Substitutions in a nanobody designed against a Bacillaceae cobinamide kinase

The target was the bifunctional adenosylcobinamide kinase/adenosylcobinamide-phosphate guanylyltransferase from Bacillaceae, or possibly one domain of it.

Target sequence: MHFITGGAFNGKRQWVKETYLHESQREYVWACAYDGDSLSCDDSSQDIMILEGMEHWMKQCAGNYGAVLSSIEHWLEWERNKEGRLLLIIGTDISKGIVPVDEEDRTWRDETGRLYQYMVKKSEKAYVLWFGIAKLLKGREKE

Starting nanobody, numbered sequentially along the chain: EVQLVESGGGVVQPGGSLRLSCVASRITIRNHYMAWYRQTPGNQRDWLATILDDGNTYYADSVKGRFTVSRDNAKNTVYLQMNSLRPEDTALYYCRDFDTDYWGQGTLVTVSS

Every structure and outcome described here came from computation, and none from experiment.

The first design carried D101G in CDR3 of the binder. D101 had lain against the target's R80 and formed salt bridges with R80 and K122, but it also sat near the negative charge of E73. Judged against the starting design, the variant's predicted hold on the target was firmer, and it became the parent.

G101 only grazed R80. Elsewhere, the binder's N31 gained a backbone hydrogen bond to K121, L52 settled against R114, and Y58 hydrogen-bonded to E111. The contacts of Y58 and Y59 with the target's N64 disappeared, as did the salt bridge from the binder's R96 to E73. Relief of the repulsion with E73, or a more flexible loop, may have outweighed the lost salt bridges.

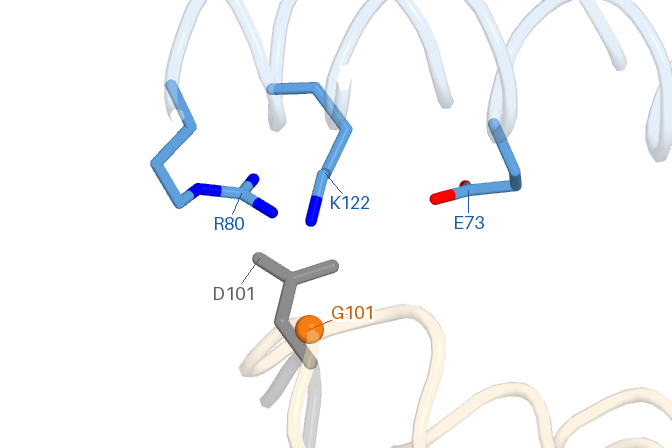
D101G with target residues E73, R80 and K122, showing the old side chain in gray, the new one in orange and the target's residues in blue. Dashes in these pictures mark polar contacts in a single prediction; the description keeps to bonds found in a majority of the models.

Next came N31D in CDR1, where the asparagine had made a backbone hydrogen bond to the target's K121. With N31D, the modelled complex stayed about as stable as before, and the parent was kept. D31 made the same bond and formed no salt bridge with the lysine. A contact through the backbone probably depended little on which of these similar side chains was present.

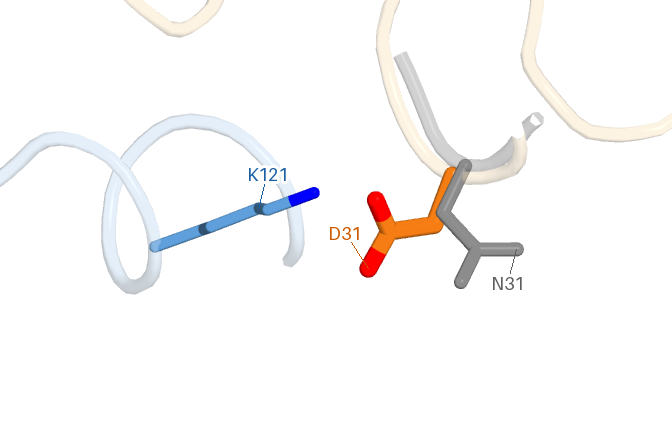
N31D beside the target's K121.

Y58W changed a CDR2 tyrosine that had rested on the target's Y65 and G66 and hydrogen-bonded to E111. The substitution was predicted to weaken binding and was not kept. W58 spread across G63, N64, Y65 and G66 but made no bond to E111. The binder's L52 reached Y65 and Y59 regained its bond to N64, while N31 lost K121 and R96 lost its salt bridge with E77. The broader ring apparently could not make up for the missing polar contacts.

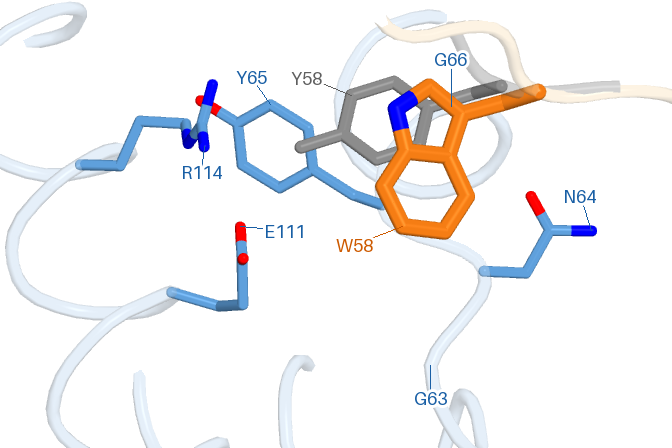
Y58W with the target's G63, N64, Y65, G66, E111 and R114.

L52Y, also in CDR2, replaced a leucine that had leaned on the target's R114. The expectation from the model was that L52Y left binding about unchanged, so the parent stayed. Y52 touched both R114 and L69, and the binder's Y58 and Y59 returned to N64. However, the hydrogen bonds from N31 to K121 and from Y58 to E111 were lost. There seemed to be room for a ring here, with gains and losses roughly cancelling.

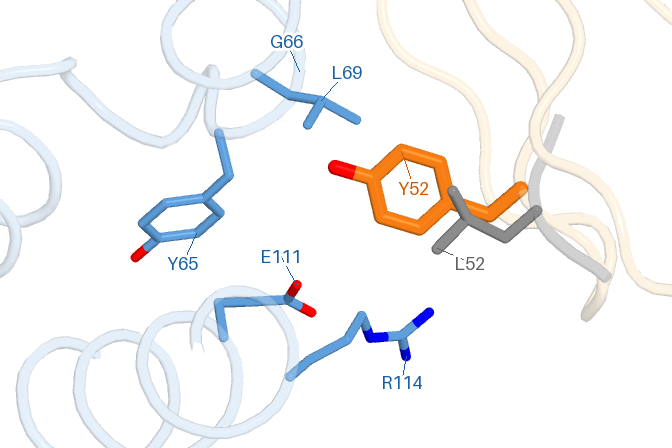
L52Y with the target's Y65, G66, L69, E111 and R114.

Y33L altered a CDR1 tyrosine that had nestled against the target's L69 and Y118. Following Y33L, the binder was predicted to bind more weakly, and the substitution was dropped. L33 still touched both residues. The binder's L52 picked up Y65 and its Y58 and Y59 picked up N64, while N31 lost its bond to K121. Leucine may have fitted this patch less well, since touching the same neighbors does not guarantee the same fit.

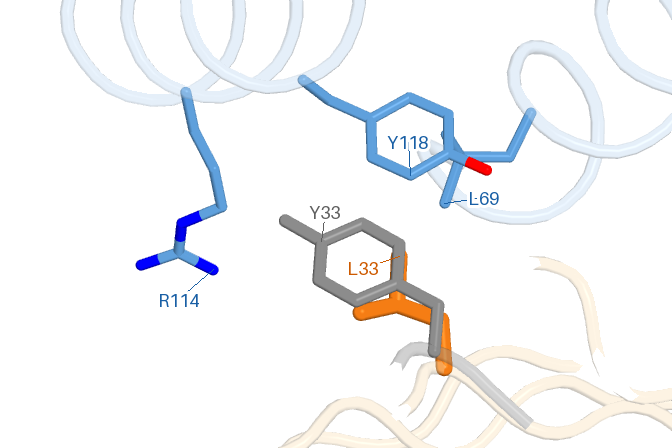
Y33L with the target's L69, R114 and Y118.

L52D put a carboxylate where the binder's leucine had lain along the target's R114. This variant's predicted affinity decreased sharply, and the parent was retained. D52 did form a salt bridge with R114, but the binder's Y58 lost its bond to E111 and F98 lost contact with L69. Since leucine and tyrosine were both accepted, the position probably needed nonpolar bulk. Stripping water from a charged group can cost more than a salt bridge returns.

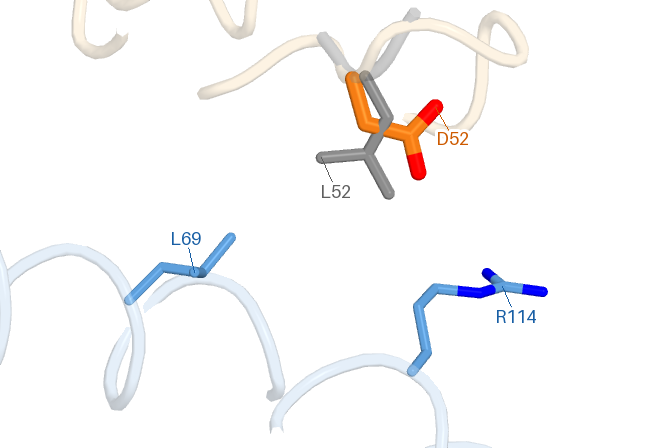
L52D with the target's L69 and R114.

D54Y replaced the CDR2 aspartate that had formed a salt bridge with the target's R114. Compared with the parent, this design had a looser predicted grip and was set aside. Y54 lay against R114 and hydrogen-bonded to E111, but the binder's L52 lost R114 and N31 lost K121. The ring may have displaced L52 from the arginine, disturbing its neighbors more than it helped.

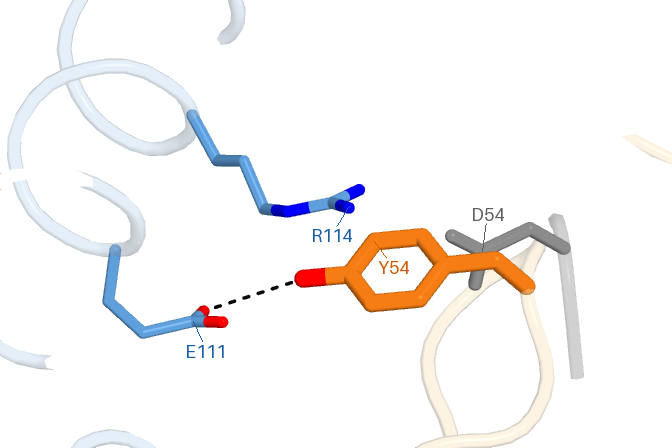
D54Y with the target's E111 and R114.

Y33T placed a small polar residue where the binder's tyrosine had met the target's L69 and Y118. Owing to Y33T, the computed complex weakened, and the parent stood. T33 hardly reached L69 and no longer touched Y118, while the surrounding contacts shifted just as they had with leucine. Threonine was probably too short to cover this patch.

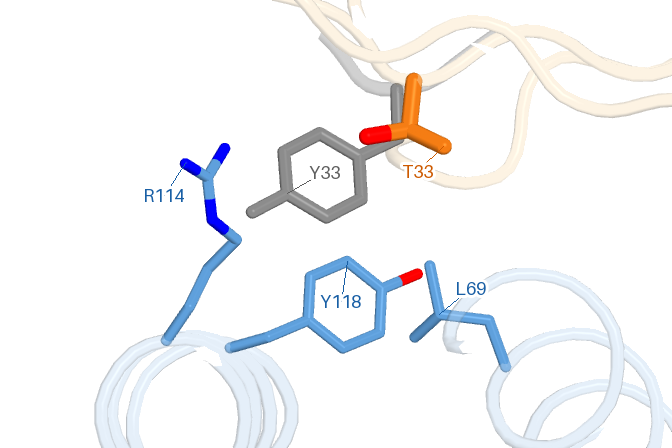
Y33T with the target's L69, R114 and Y118.

In CDR3, T100Q lengthened a residue that had only brushed the target's K122. The substitution had no clear effect on predicted binding and was not adopted. Q100 likewise only brushed K122, although the binder's Y58 gained some packing against E111. The position seemed to lie at the margin of the interface.

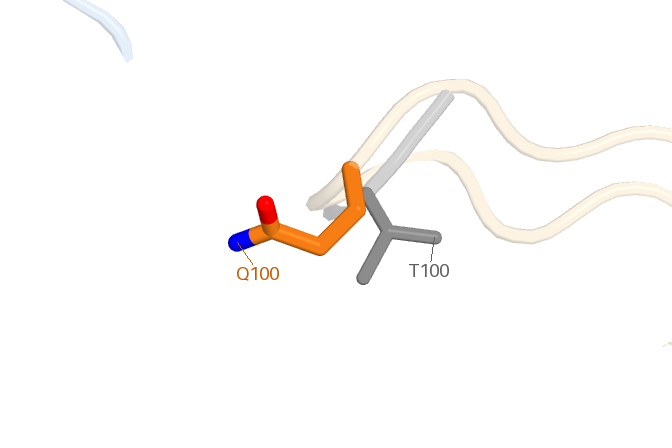
T100Q, with no target residue near enough to be drawn.

T100S removed a methyl group from the same threonine, with its faint contact to the target's K122. The model's estimate was that T100S left binding much as it was, and the parent was unchanged. S100 remained just as peripheral. Longer and shorter polar side chains were thus both tolerated, probably because neither had much to touch.

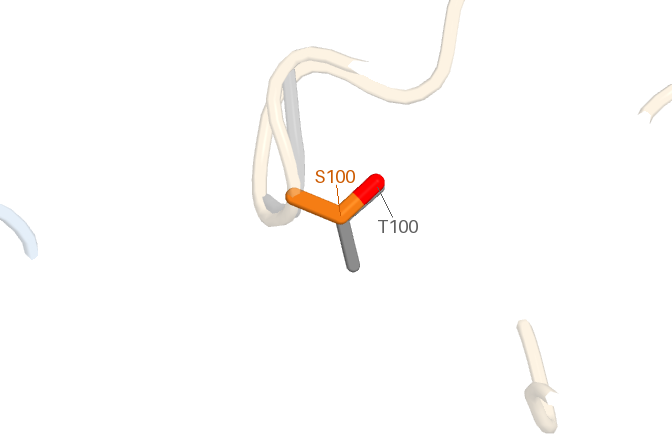
T100S, with no target residue within drawing range.

Y33F removed only the hydroxyl from the binder's tyrosine against the target's L69 and Y118. After this substitution, the binder was predicted to bind far more weakly, and it was not carried forward. F33 kept both contacts, so the contacts did not explain the loss. The hydroxyl may have mattered in some unseen way, but leucine also lacked one and suffered less.

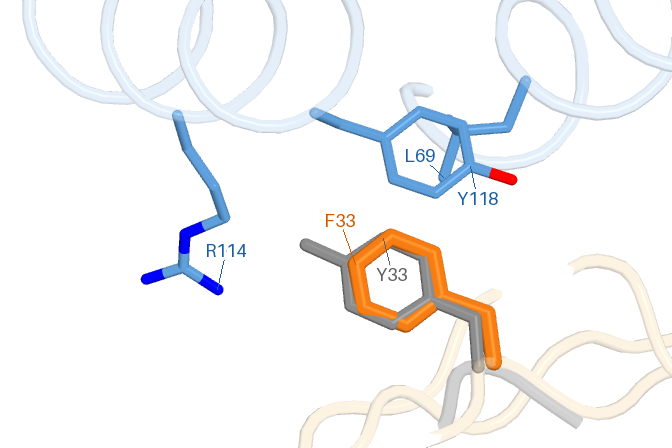
Y33F with the target's L69, R114 and Y118.

Y33R brought a positive charge to the same binder position, where tyrosine had packed against the target's L69 and Y118. The variant's computed affinity fell steeply, and the parent was kept. No reliable bound structure emerged, so no new contacts could be read. Arginine may have been ill suited to a largely nonpolar patch near the target's R114. None of the replacements at this position had matched tyrosine.

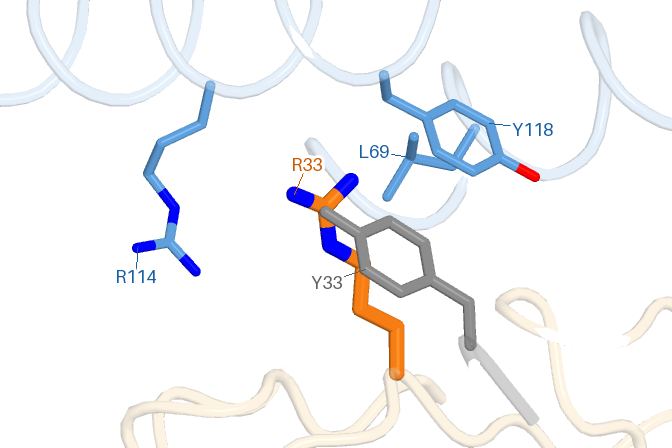
Y33R with the target's L69, R114 and Y118.

D54K reversed the charge of the binder's aspartate that had paired with the target's R114. Judged against the parent, the predicted hold was neither clearly firmer nor looser, so the parent remained. K54 made no lasting contact with the target, and the binder's Y58 gained a hydrogen bond to R114. The salt bridge therefore looked dispensable. A flexible lysine could presumably turn toward solvent, whereas the tyrosine tried earlier had pressed into the interface.

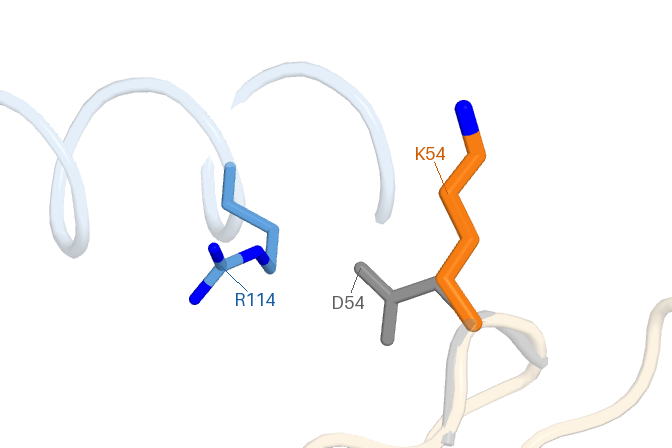
D54K beside the target's R114.

Y58K replaced the binder's ring that had lain over the target's Y65 and G66 and bonded to E111. With Y58K, the modelled complex weakened greatly, and the substitution was discarded. The binder could not be placed with confidence. Lysine might in principle have paired with E111, but it lacked the flat face that probably suited the surface around G66.

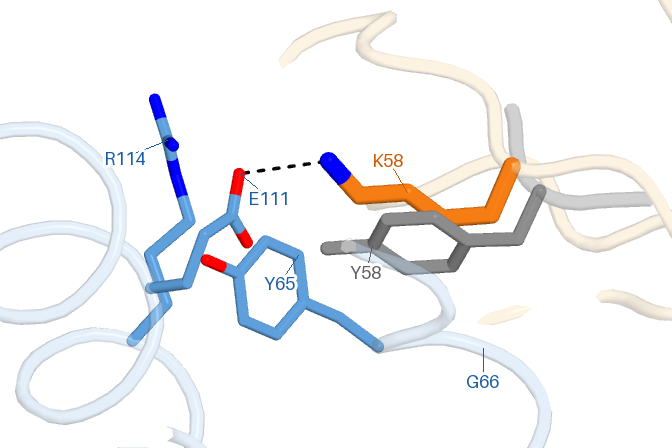
Y58K with the target's Y65, G66, E111 and R114.

Y58R put arginine in place of that same tyrosine, which had contacted the target's Y65, G66 and E111. It was predicted to weaken binding severely, and the parent stayed. Again there was no trustworthy binding arrangement. Both cations had fared worse than tryptophan, suggesting that an aromatic ring mattered here and that tyrosine's size and hydroxyl suited the site best.

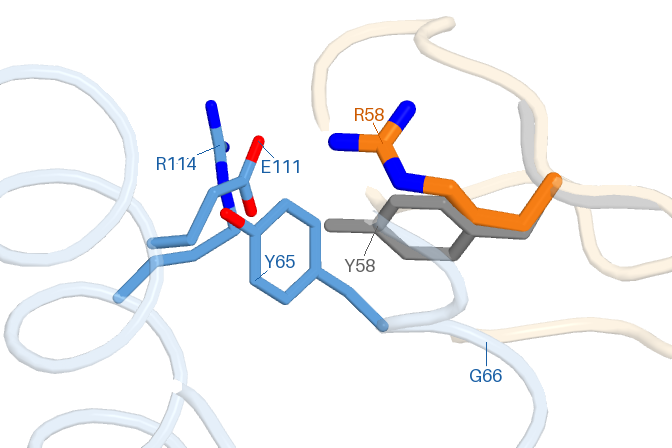
Y58R laid onto the parent's pose, with the target's Y65, G66, E111 and R114.

D99W changed a CDR3 aspartate that had formed a salt bridge with the target's K121 and a backbone hydrogen bond to K122. The model suggested that D99W weakened binding greatly, and it was not kept. W99 retained the backbone bond and lay against Y118, K121 and K122. The binder's L52 gained Y65 and Y59 gained N64, but the salt bridge and N31's bond to K121 were gone. Beside these lysines, a negative charge was probably worth more than extra packing, although the bulk of tryptophan may also have hurt.

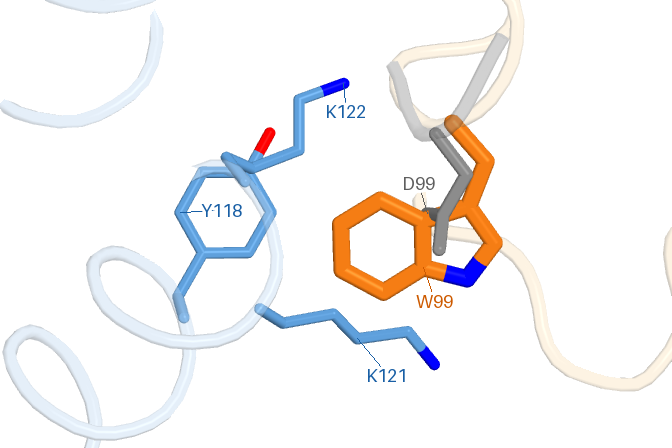
D99W with the target's Y118, K121 and K122.

F98Y added a hydroxyl to a CDR3 phenylalanine that had rested on the target's L69 and E73 and made a backbone hydrogen bond to K122. Following F98Y, the binder was predicted to bind more strongly, and this design became the parent. Y98 kept all those contacts. The binder's Y58 also packed against E111, and R96 gained a hydrogen bond to the backbone of E73. No target bond to the new hydroxyl was evident, so the benefit may have come from a small adjustment of the surrounding fit.

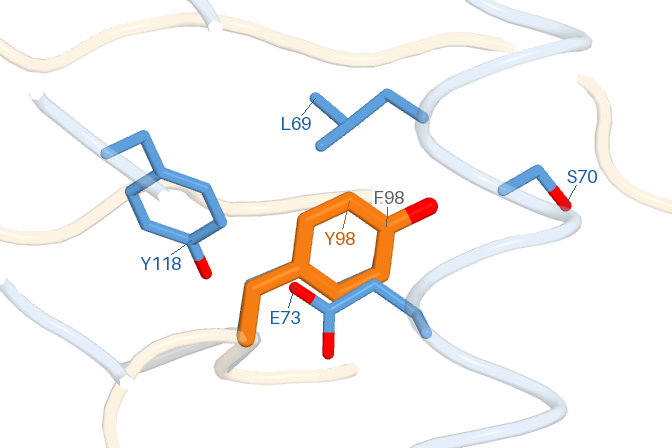
F98Y with the target's L69, S70, E73 and Y118.

The best design overall was D101G+F98Y. Its predicted binding was far better than that of the starting nanobody, and its interface was modelled with confidence.

Final sequence: EVQLVESGGGVVQPGGSLRLSCVASRITIRNHYMAWYRQTPGNQRDWLATILDDGNTYYADSVKGRFTVSRDNAKNTVYLQMNSLRPEDTALYYCRDYDTGYWGQGTLVTVSS

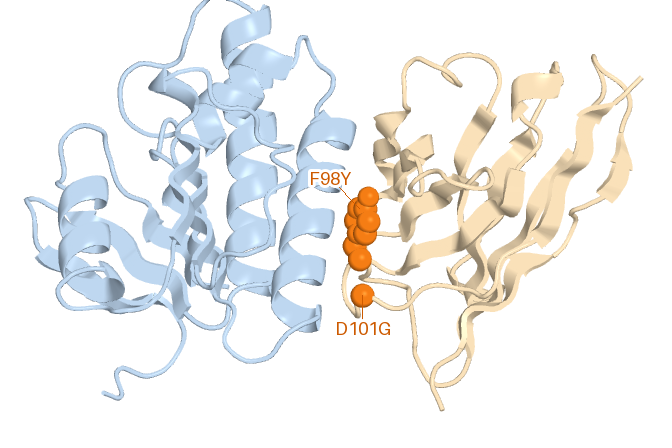
The whole final complex, with the target in pale blue, the binder in pale orange and the side chains that differ from the start as orange spheres.

Taken together, the predictions favored a binder that covered the target's largely helical face with aromatic residues, particularly tyrosines: Y33 on L69 and Y118, Y58 on Y65 and G66 with a hydrogen bond to E111, and Y98 on L69 and E73. They favored leucine or tyrosine at binder position 52 against R114, aspartate at 99 beside K121, and glycine over aspartate at 101. The binder's W47 also lay on G66, A67 and S70, Y37 bonded to S70, and R96 and W103 engaged E77, although these positions were never varied.

Binder positions 31 and 100 accepted the polar substitutions tried, and 54 accepted either charge. The predictions argued against replacing Y33 or Y58, even with another aromatic residue, and against an acid at 52 or a bulky ring at 54 or 99. An added salt bridge or broader contact was generally not favored when it came at the expense of the existing fit.